A binder for this site on the major sperm protein of Pristionchus faced a mixed chemical problem. Positively charged side chains shared the target's strands with hydrophobic ones, next to polar loops. Covering such a surface strips water from charged and polar groups, a cost that new interactions must repay. All structures and binding outcomes described here came from computational prediction, and none was measured.

Target sequence: MSVAADPATCDIPVAGGTSTHALINSCPKRVAFKVRTSNNKYYRIKPVFGFIESGHSSNLEVTRLPGGPDKADRLHVVYVEVSPDVKVAEKALQGSATKQFIVPLGGPGQPGSDPDLSAVTPV

Starting nanobody sequence: EVKLVESGGGLVQPGGSLRLSCAASGSLSSLDVVGWYRQTPGKQRDLVADIFGEDYIDYGDSVKGRFTISRDNTKNTVYLQMNSLKPEDTAVYYCYGLTRRNKDYWGQGTQVTVSS

Computed backbone of the complex, before any changes:
């Protein structure tokens, strides 16, 4: 009962590019989500807010602008189950119990062999 | 391994201020997210404020403009300055951390009570 990203890691070269990740909702209810990056200078995220129906996925596009250092960065994904009548994802995420996880974005110590990259549910 | 210990809670009158501290026993810089949640009886924990990476800060809407989160990596401490306190801020406040490997840590909580 969680949301997960597939691929679970993002590795875009410093020359730039776009990677697509499915945010997969395995919760019994629709979720609202928000995504942040640790590096707004070189990464763009689309969408920043959204909904994912139960048993479905939503594409997250991660674009890296050319340049900057080849360093470890992160996405932070926050989500919460919502009722069908919730219309604005951003409002749902402000005062509800939320779950969250990290998606690595390149850099030294590439996380491809790290078994702890699965989603974590803080409760 | 990180352990988080909150302090600074207590009883305060409406309009007053408190400063919460969260001491980390491991390196605070190993946490990609550090922050504060609060919980009232019968409800789930709600975000109060967090810091993602170096300086990306979020606040819950009900505390924006009144609360300020900060951290001092040299003291391994996260702070929450709470100003203009209201009765609805009454809750147990928990320190929270999340590593880049998706390991999370919670403190034991500190009670804040806003009452005349």

Residues were numbered sequentially along each chain, without an antibody numbering scheme. Target residues are called such below; all others belong to the binder. At each step, a script made changes to the parent sequence, the best design up to that point.

In step 1, the Tyr56Trp/Asn102His variant was predicted to bind the target far worse. Tyr56 in CDR2 had rested on target Ser38 and Asn40, hydrogen bonding to the latter's backbone. Tryptophan lost that bond and lay against target Arg36, Thr37, Asn40 and Val48. In CDR3, His102 kept asparagine's hydrogen bond to the backbone of target Ile102 but left target Phe101. The binder shifted, perhaps to accommodate the larger side chains.

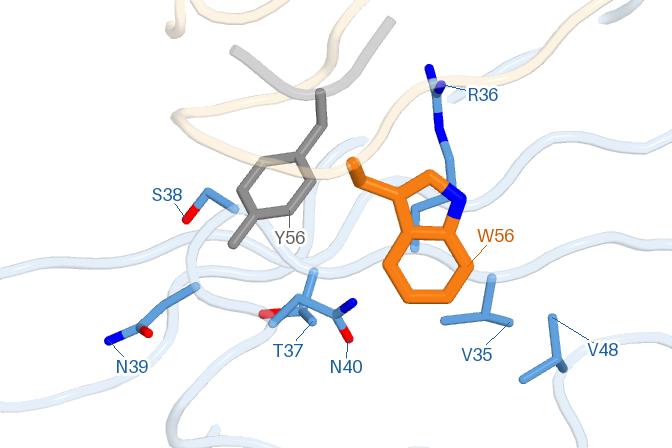
Tyr56Trp near target Arg36, Ser38 and Asn40, with the old side chain in gray, the new one in orange and target residues in blue. Only one of the repeated predictions is pictured each time, with dashes for its possible hydrogen bonds; the discussion ignores those that don't recur across predictions.

Step 2, Leu98Tyr/Asn102Asp/Asp104Leu, gave a much worse predicted binder. No reliable complex emerged. Leu98 in CDR3 had nestled against target Gln100, Phe101 and Ile102, with Asn102 beside it, while Asp104 had no stable partner. A bulkier ring and a new charge may have disturbed this largely nonpolar patch.

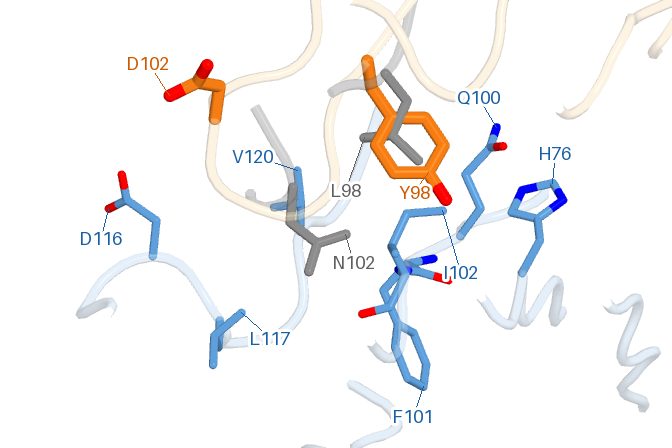
Leu98Tyr/Asn102Asp, overlaid on the parent pose, near target Gln100, Phe101 and Ile102.

Introducing Ile57Thr/Asn102Leu in step 3 lowered predicted binding. Ile57 in CDR2 had only grazed target Arg36, and threonine found no lasting contact. Leu102 lay against target Gln100 and Ile102, but its side chain cannot hydrogen bond, and the link to the target backbone disappeared. The binder shifted, gaining backbone bonds to target Gln94 and Ser96 while framework Tyr37 lost its bond to target Gln100.

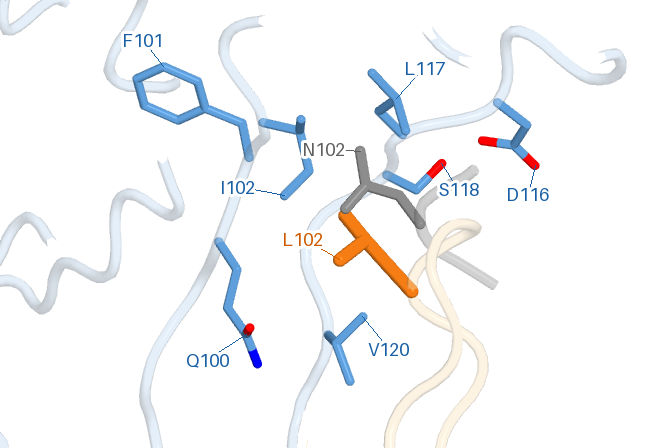
Asn102Leu near target Gln100, Phe101 and Ile102.

For Lys103Ile/Asp104Tyr in step 4, the predicted outcome was a loss of affinity. Neither CDR3 residue had engaged the target consistently, and afterwards Tyr104 merely brushed target Gln100. The contacts did not explain this result.

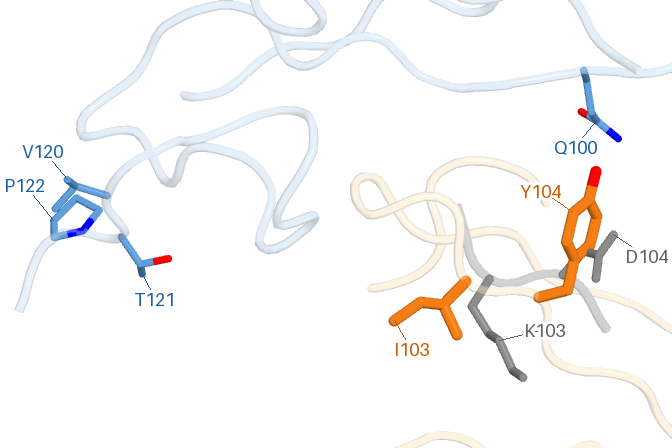
Lys103Ile/Asp104Tyr near target Gln100, Val120 and Pro122.

The Asp58Asn/Asn102Asp variant of step 5 bound worse in the model. Asp58 in CDR2 had formed a salt bridge with target Lys34, which neutral asparagine could not sustain. Asp102 lost its hold on target Ile102 and scarcely reached target Phe101. Either loss could have outweighed a new hydrogen bond from Tyr56 to the backbone of target Ser38.

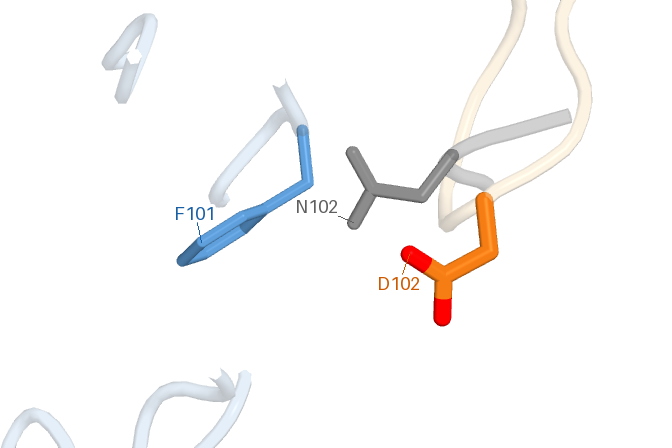
Asn102Asp near target Phe101, with the parent binder overlaid on the new pose.

Step 6, Asp32Tyr/Asp58Leu/Arg100Pro, yielded a far worse predicted binder. The model could not place it with confidence. Arg100 in CDR3 had sat close to the like charge of target Arg74, but its replacement came with removal of the acids that paired with target Arg74 (Asp32, in CDR1) and target Lys34 (Asp58). Those losses, or proline's restricted backbone, may have overwhelmed any relief of repulsion.

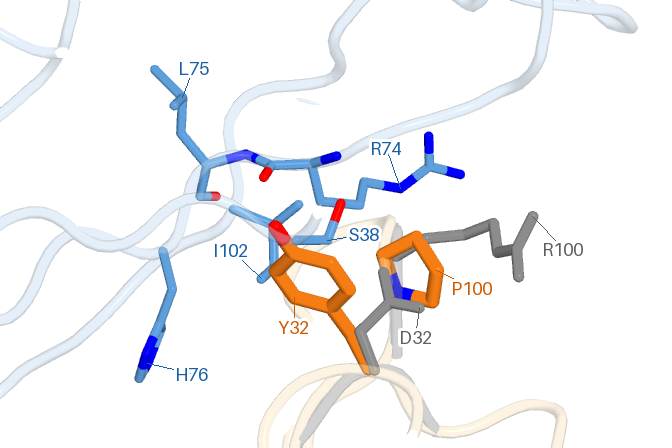
Asp32Tyr/Arg100Pro, overlaid on the parent pose, near target Arg74, His76 and Ile102.

Introducing Asp32Pro/Phe52Ile in step 7 reduced computed binding. Proline still touched target Arg74 and Ile102 but offered no charge for the salt bridge, one plausible cause. In CDR2, Ile52 retained phenylalanine's contacts with target Arg36, Thr37, Ser38 and His76 while falling short of target Arg74 and Leu75. Leu98 also parted from target Ile102.

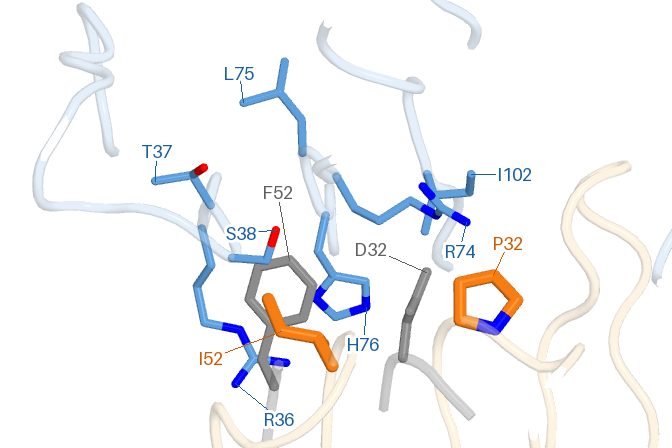
Asp32Pro/Phe52Ile near target Arg36, Arg74, His76 and Ile102.

For Val33Arg/Arg101Leu in step 8, a large loss of affinity was predicted. Val33 in CDR1 had leaned on target His76. Arginine kept that contact and hydrogen bonded to target Gln100, but brought a positive charge near target Arg36, probably an unfavorable pairing. Position 101, previously without a regular partner, met target Pro111. The binder moved, and framework Tyr37 and Asp46 lost their contacts with target Gln100 and Gly95, respectively.

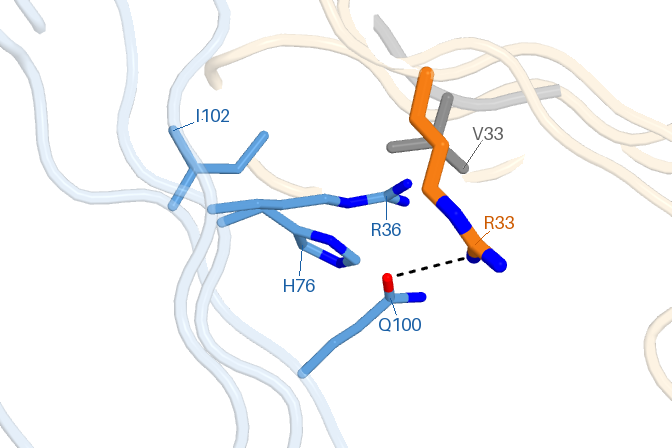
Val33Arg near target Arg36, His76 and Gln100.

In step 9, the Arg101Lys/Asn102Asp variant was expected to bind worse. Neither basic residue at position 101 held the target steadily. Asp102 kept target Phe101 and, this time, the backbone bond to target Ile102, but no longer packed against that isoleucine. As in step 5, a carboxylate seemed less suited than a neutral amide to these hydrophobic neighbors.

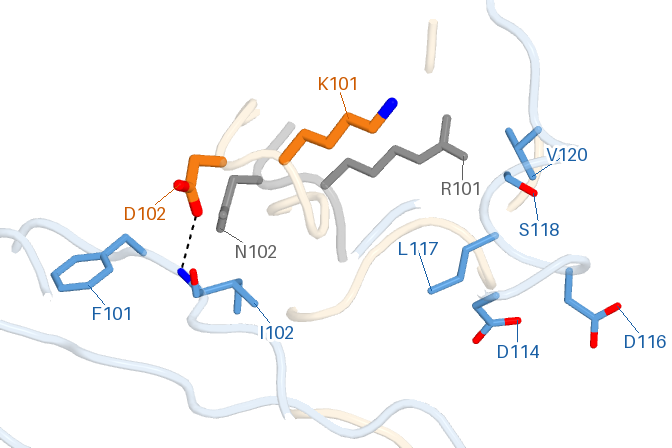
Arg101Lys/Asn102Asp near target Phe101, Ile102 and Asp116.

Step 10, Val33Tyr/Asp50Val/Arg100Glu, produced a much poorer predicted binder. Its position on the target was unresolved. Glutamate might in principle have complemented target Arg74, but valine removed the salt bridge between CDR2 Asp50 and target Arg36, and tyrosine may have crowded target His76.

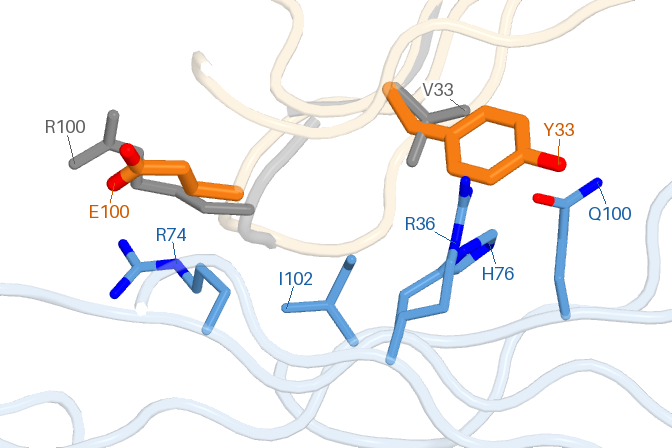
Val33Tyr/Arg100Glu, overlaid on the parent pose, near target Arg36, Arg74 and His76.

Introducing Asp32Tyr/Asp50Glu/Phe52Glu in step 11 sharply lowered predicted binding. No dependable pose was found. The changes removed the acid facing target Arg74, lengthened the one facing target Arg36, and put a charge where Phe52 had provided broad nonpolar packing. Simply adding negative charge near the target's arginines was evidently insufficient.

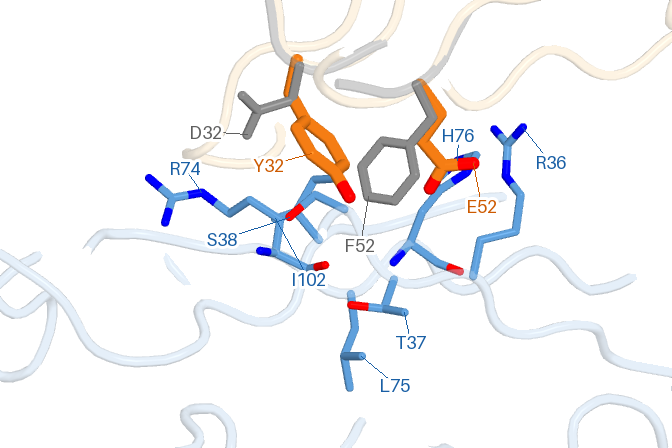
Asp32Tyr/Phe52Glu, overlaid on the parent pose, near target Arg36, Arg74 and His76.

For Val33Gln/Asp58Trp/Asn102Trp in step 12, the model forecast a large drop in affinity. It gave no trustworthy arrangement of the chains. Tryptophans displaced the partners of target Lys34 and the target Ile102 backbone, and a longer polar residue replaced valine beside target His76. Any of these could have spoiled the fit.

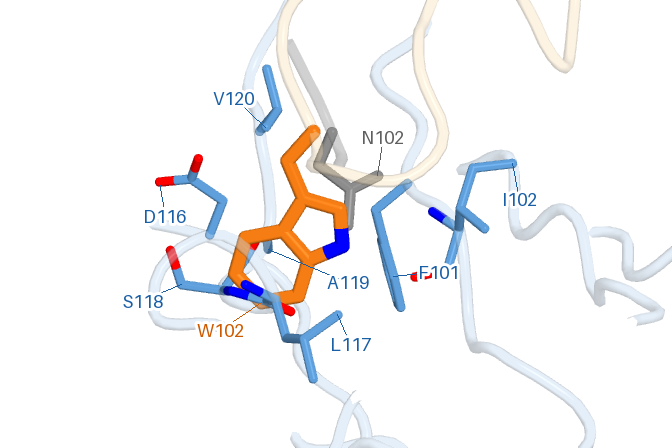
Asn102Trp, overlaid on the parent pose, near target Phe101, Ile102 and Leu117.

The Asp32Trp/Asp104Asn variant of step 13 was computed to bind far worse. Again the binding mode was uncertain. Since Asp104 had lacked a stable contact, suspicion fell mainly on the large, uncharged indole replacing the salt bridge to target Arg74.

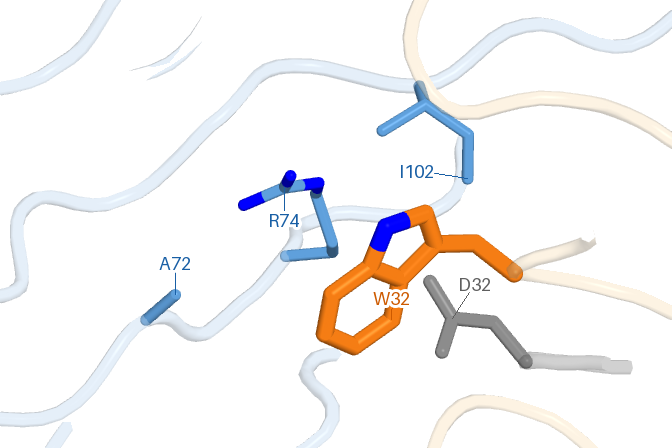
Asp32Trp near target Ala72, Arg74 and Ile102.

Step 14, Tyr56Arg/Ile57Met, gave a better predicted binder. Arg56 preserved packing on target Ser38 and Asn40, and hydrogen bonded to the latter in place of tyrosine's bond to its backbone. Met57, like isoleucine, only skimmed target Arg36. A flexible hydrogen bond donor may have suited this polar loop better than a ring, although the two changes were not separated. This variant became the parent sequence.

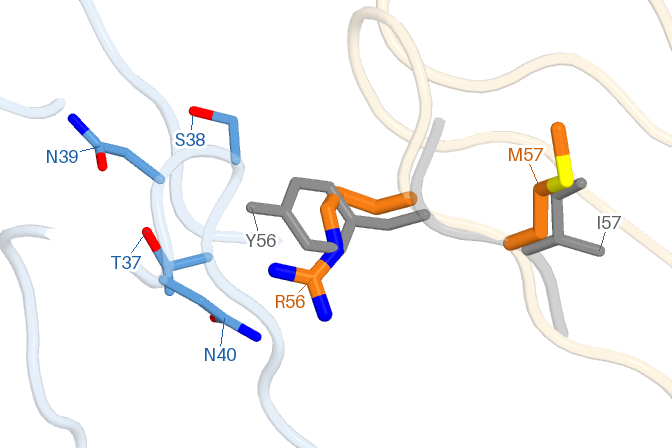
Tyr56Arg/Ile57Met near target Thr37, Ser38 and Asn40.

Introducing Phe52Leu/Arg56Gln/Arg100Ala in step 15 raised predicted binding. Leu52 kept target Arg36, Thr37, Ser38 and His76 but gave up target Arg74 and Leu75, as Ile52 had, suggesting that those lost contacts were dispensable. Gln56 maintained the interactions with target Ser38 and Asn40 and added a hydrogen bond from its own backbone to target Arg36. Ala100 hardly touched the target and ended the like-charge encounter with target Arg74. In the framework, Gln44 traded target Ser96 for Ala97, and Tyr37 left target Thr98. Less positive charge beside a basic surface plausibly helped, though no single change could be credited. All three were carried into the new parent sequence.

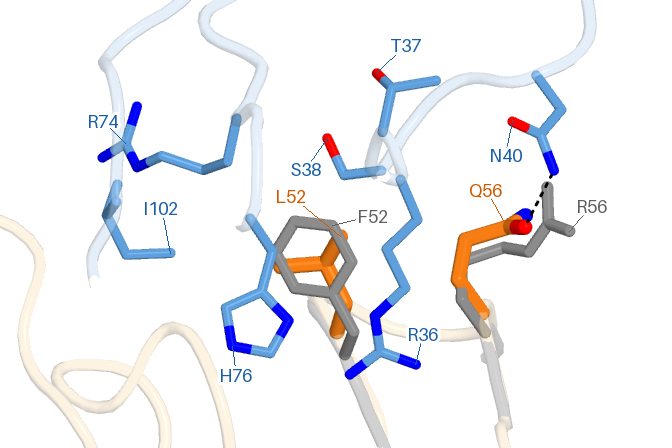
Phe52Leu/Arg56Gln near target Arg36, Ser38, Asn40 and His76.

For Val33Pro/Asp50Asn in step 16, the predicted outcome was a steep loss of affinity. Proline still met target His76, but Asn50 offered target Arg36 only a hydrogen bond in place of a salt bridge. Asp32 also lost its salt bridge with target Arg74, perhaps because the adjacent proline reshaped CDR1. New bonds from the loop's backbone to that arginine apparently did not compensate.

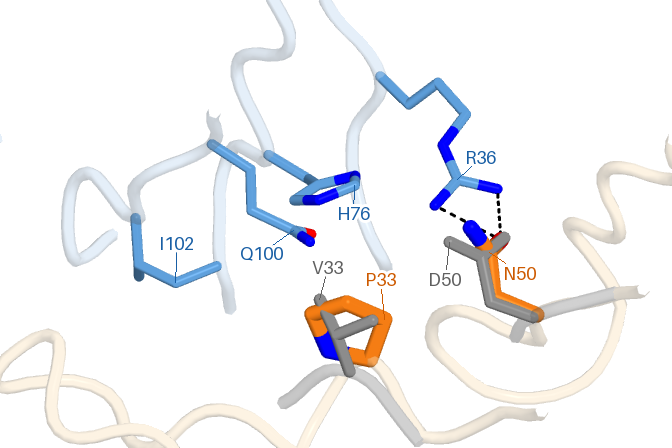
Val33Pro/Asp50Asn near target Arg36 and His76, with the parent binder overlaid on the new pose.

In step 17, the Asp32Glu/Leu52Asn variant bound far worse in the prediction. It could not be positioned reliably. Glutamate conserved the charge facing target Arg74 but altered its reach, while asparagine put a polar amide in leucine's seat between target Arg36 and His76. Either spacing or lost hydrophobic packing could have been responsible.

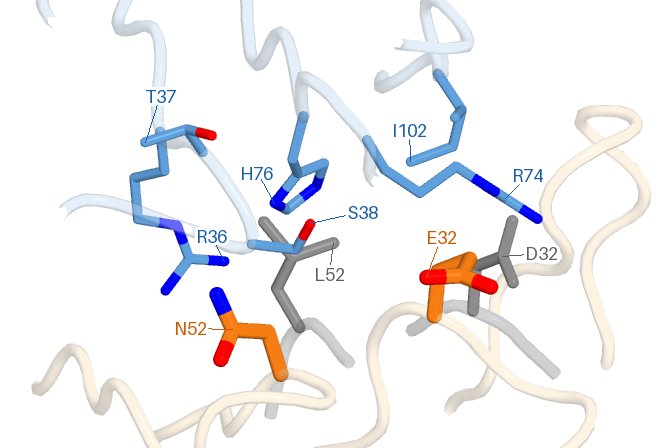
Asp32Glu/Leu52Asn near target Arg36, Arg74 and His76.

Step 18, Tyr59Asp/Leu98Gln, made a much worse modelled binder. Aspartate lost the faint contact of CDR2 Tyr59 with target Gln94. Gln98 lay against target Gln100 and hydrogen bonded to its backbone, but abandoned target Phe101 and Ile102. The polar bond was probably a poor exchange for leucine's hydrophobic contacts.

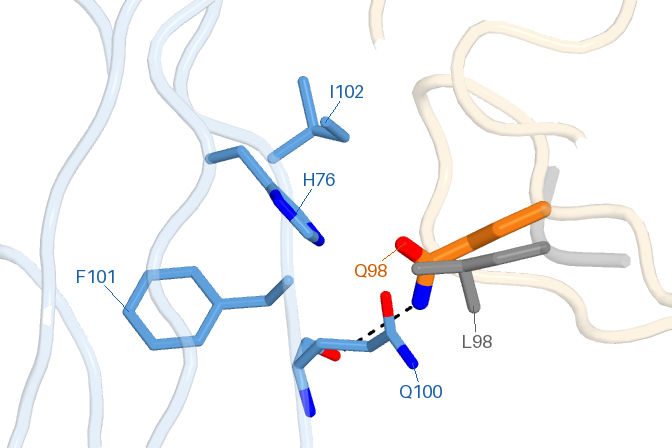
Leu98Gln near target Gln100, Phe101 and Ile102.

Introducing Leu98Glu/Asn102Tyr in step 19 greatly lowered predicted binding. Both residues left the patch around target Phe101 and Ile102 for target Arg74, with which Glu98 formed a salt bridge. The binder shifted, bringing Asp32 near the like charge of target Asp73 and separating Val33 from target His76. The new ion pair did not appear to repay the disrupted packing.

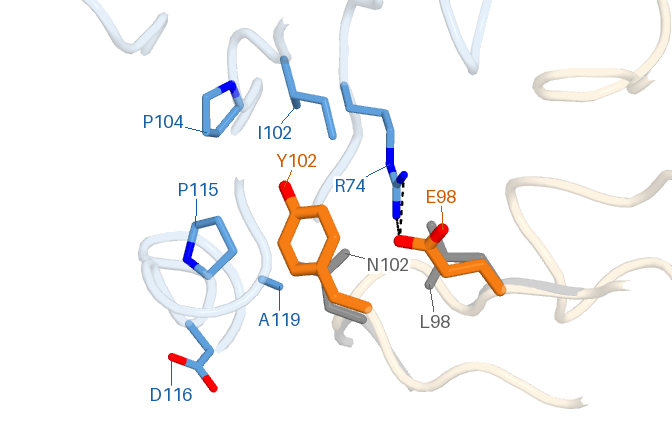
Leu98Glu/Asn102Tyr near target Arg74 and Ile102, with the parent binder overlaid on the new pose.

The best design overall was that of step 15, which differed from the start by Phe52Leu/Tyr56Gln/Ile57Met/Arg100Ala. It was predicted to bind far better than the starting nanobody, through a confidently modelled interface.

Final sequence: EVKLVESGGGLVQPGGSLRLSCAASGSLSSLDVVGWYRQTPGKQRDLVADILGEDQMDYGDSVKGRFTISRDNTKNTVYLQMNSLKPEDTAVYYCYGLTARNKDYWGQGTQVTVSS

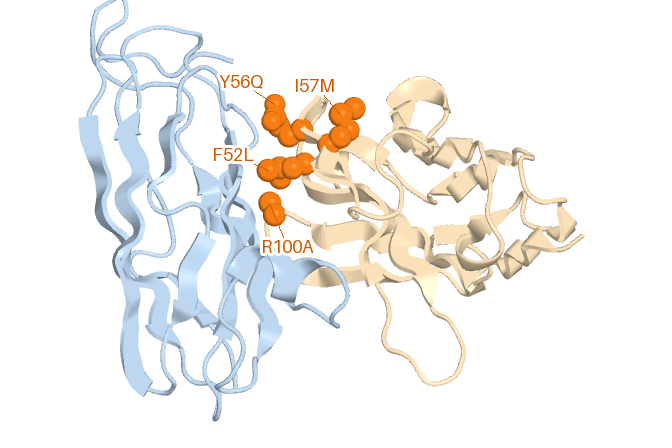
The whole final complex, with the target in pale blue, the binder in pale orange and side chains that differ from the start as orange spheres.

Because changes always came in groups, the preferences of individual positions remained inferences. The predictions favored aspartates at binder positions 32, 50 and 58, paired with target Arg74, Arg36 and Lys34, respectively. They favored compact hydrophobic packing from Val33 and Leu52 around target His76, and from Leu98 on target Phe101 and Ile102, with neutral Asn102 bonding to the adjacent target backbone. Flexible polar side chains suited position 56 beside target Asn40, and the best design had methionine at 57 and a small, uncharged residue at 100. Its framework contributed too, with Tyr37 joining CDR3 Tyr96 in hydrogen bonding to target Gln100, and Gln44, Asp46 and Asp61 meeting the target segment from Gln94 to Ala97.

The predictions disfavored variants that removed or lengthened the paired aspartates, put arginine at 33 near target Arg36, made position 52 or 98 polar, or placed large aromatic rings at 32, 33, 98 or 102. Overall, they favored well-placed acids for the target's basic residues, modest hydrophobic side chains for its nonpolar patches, and little positive charge facing its arginines.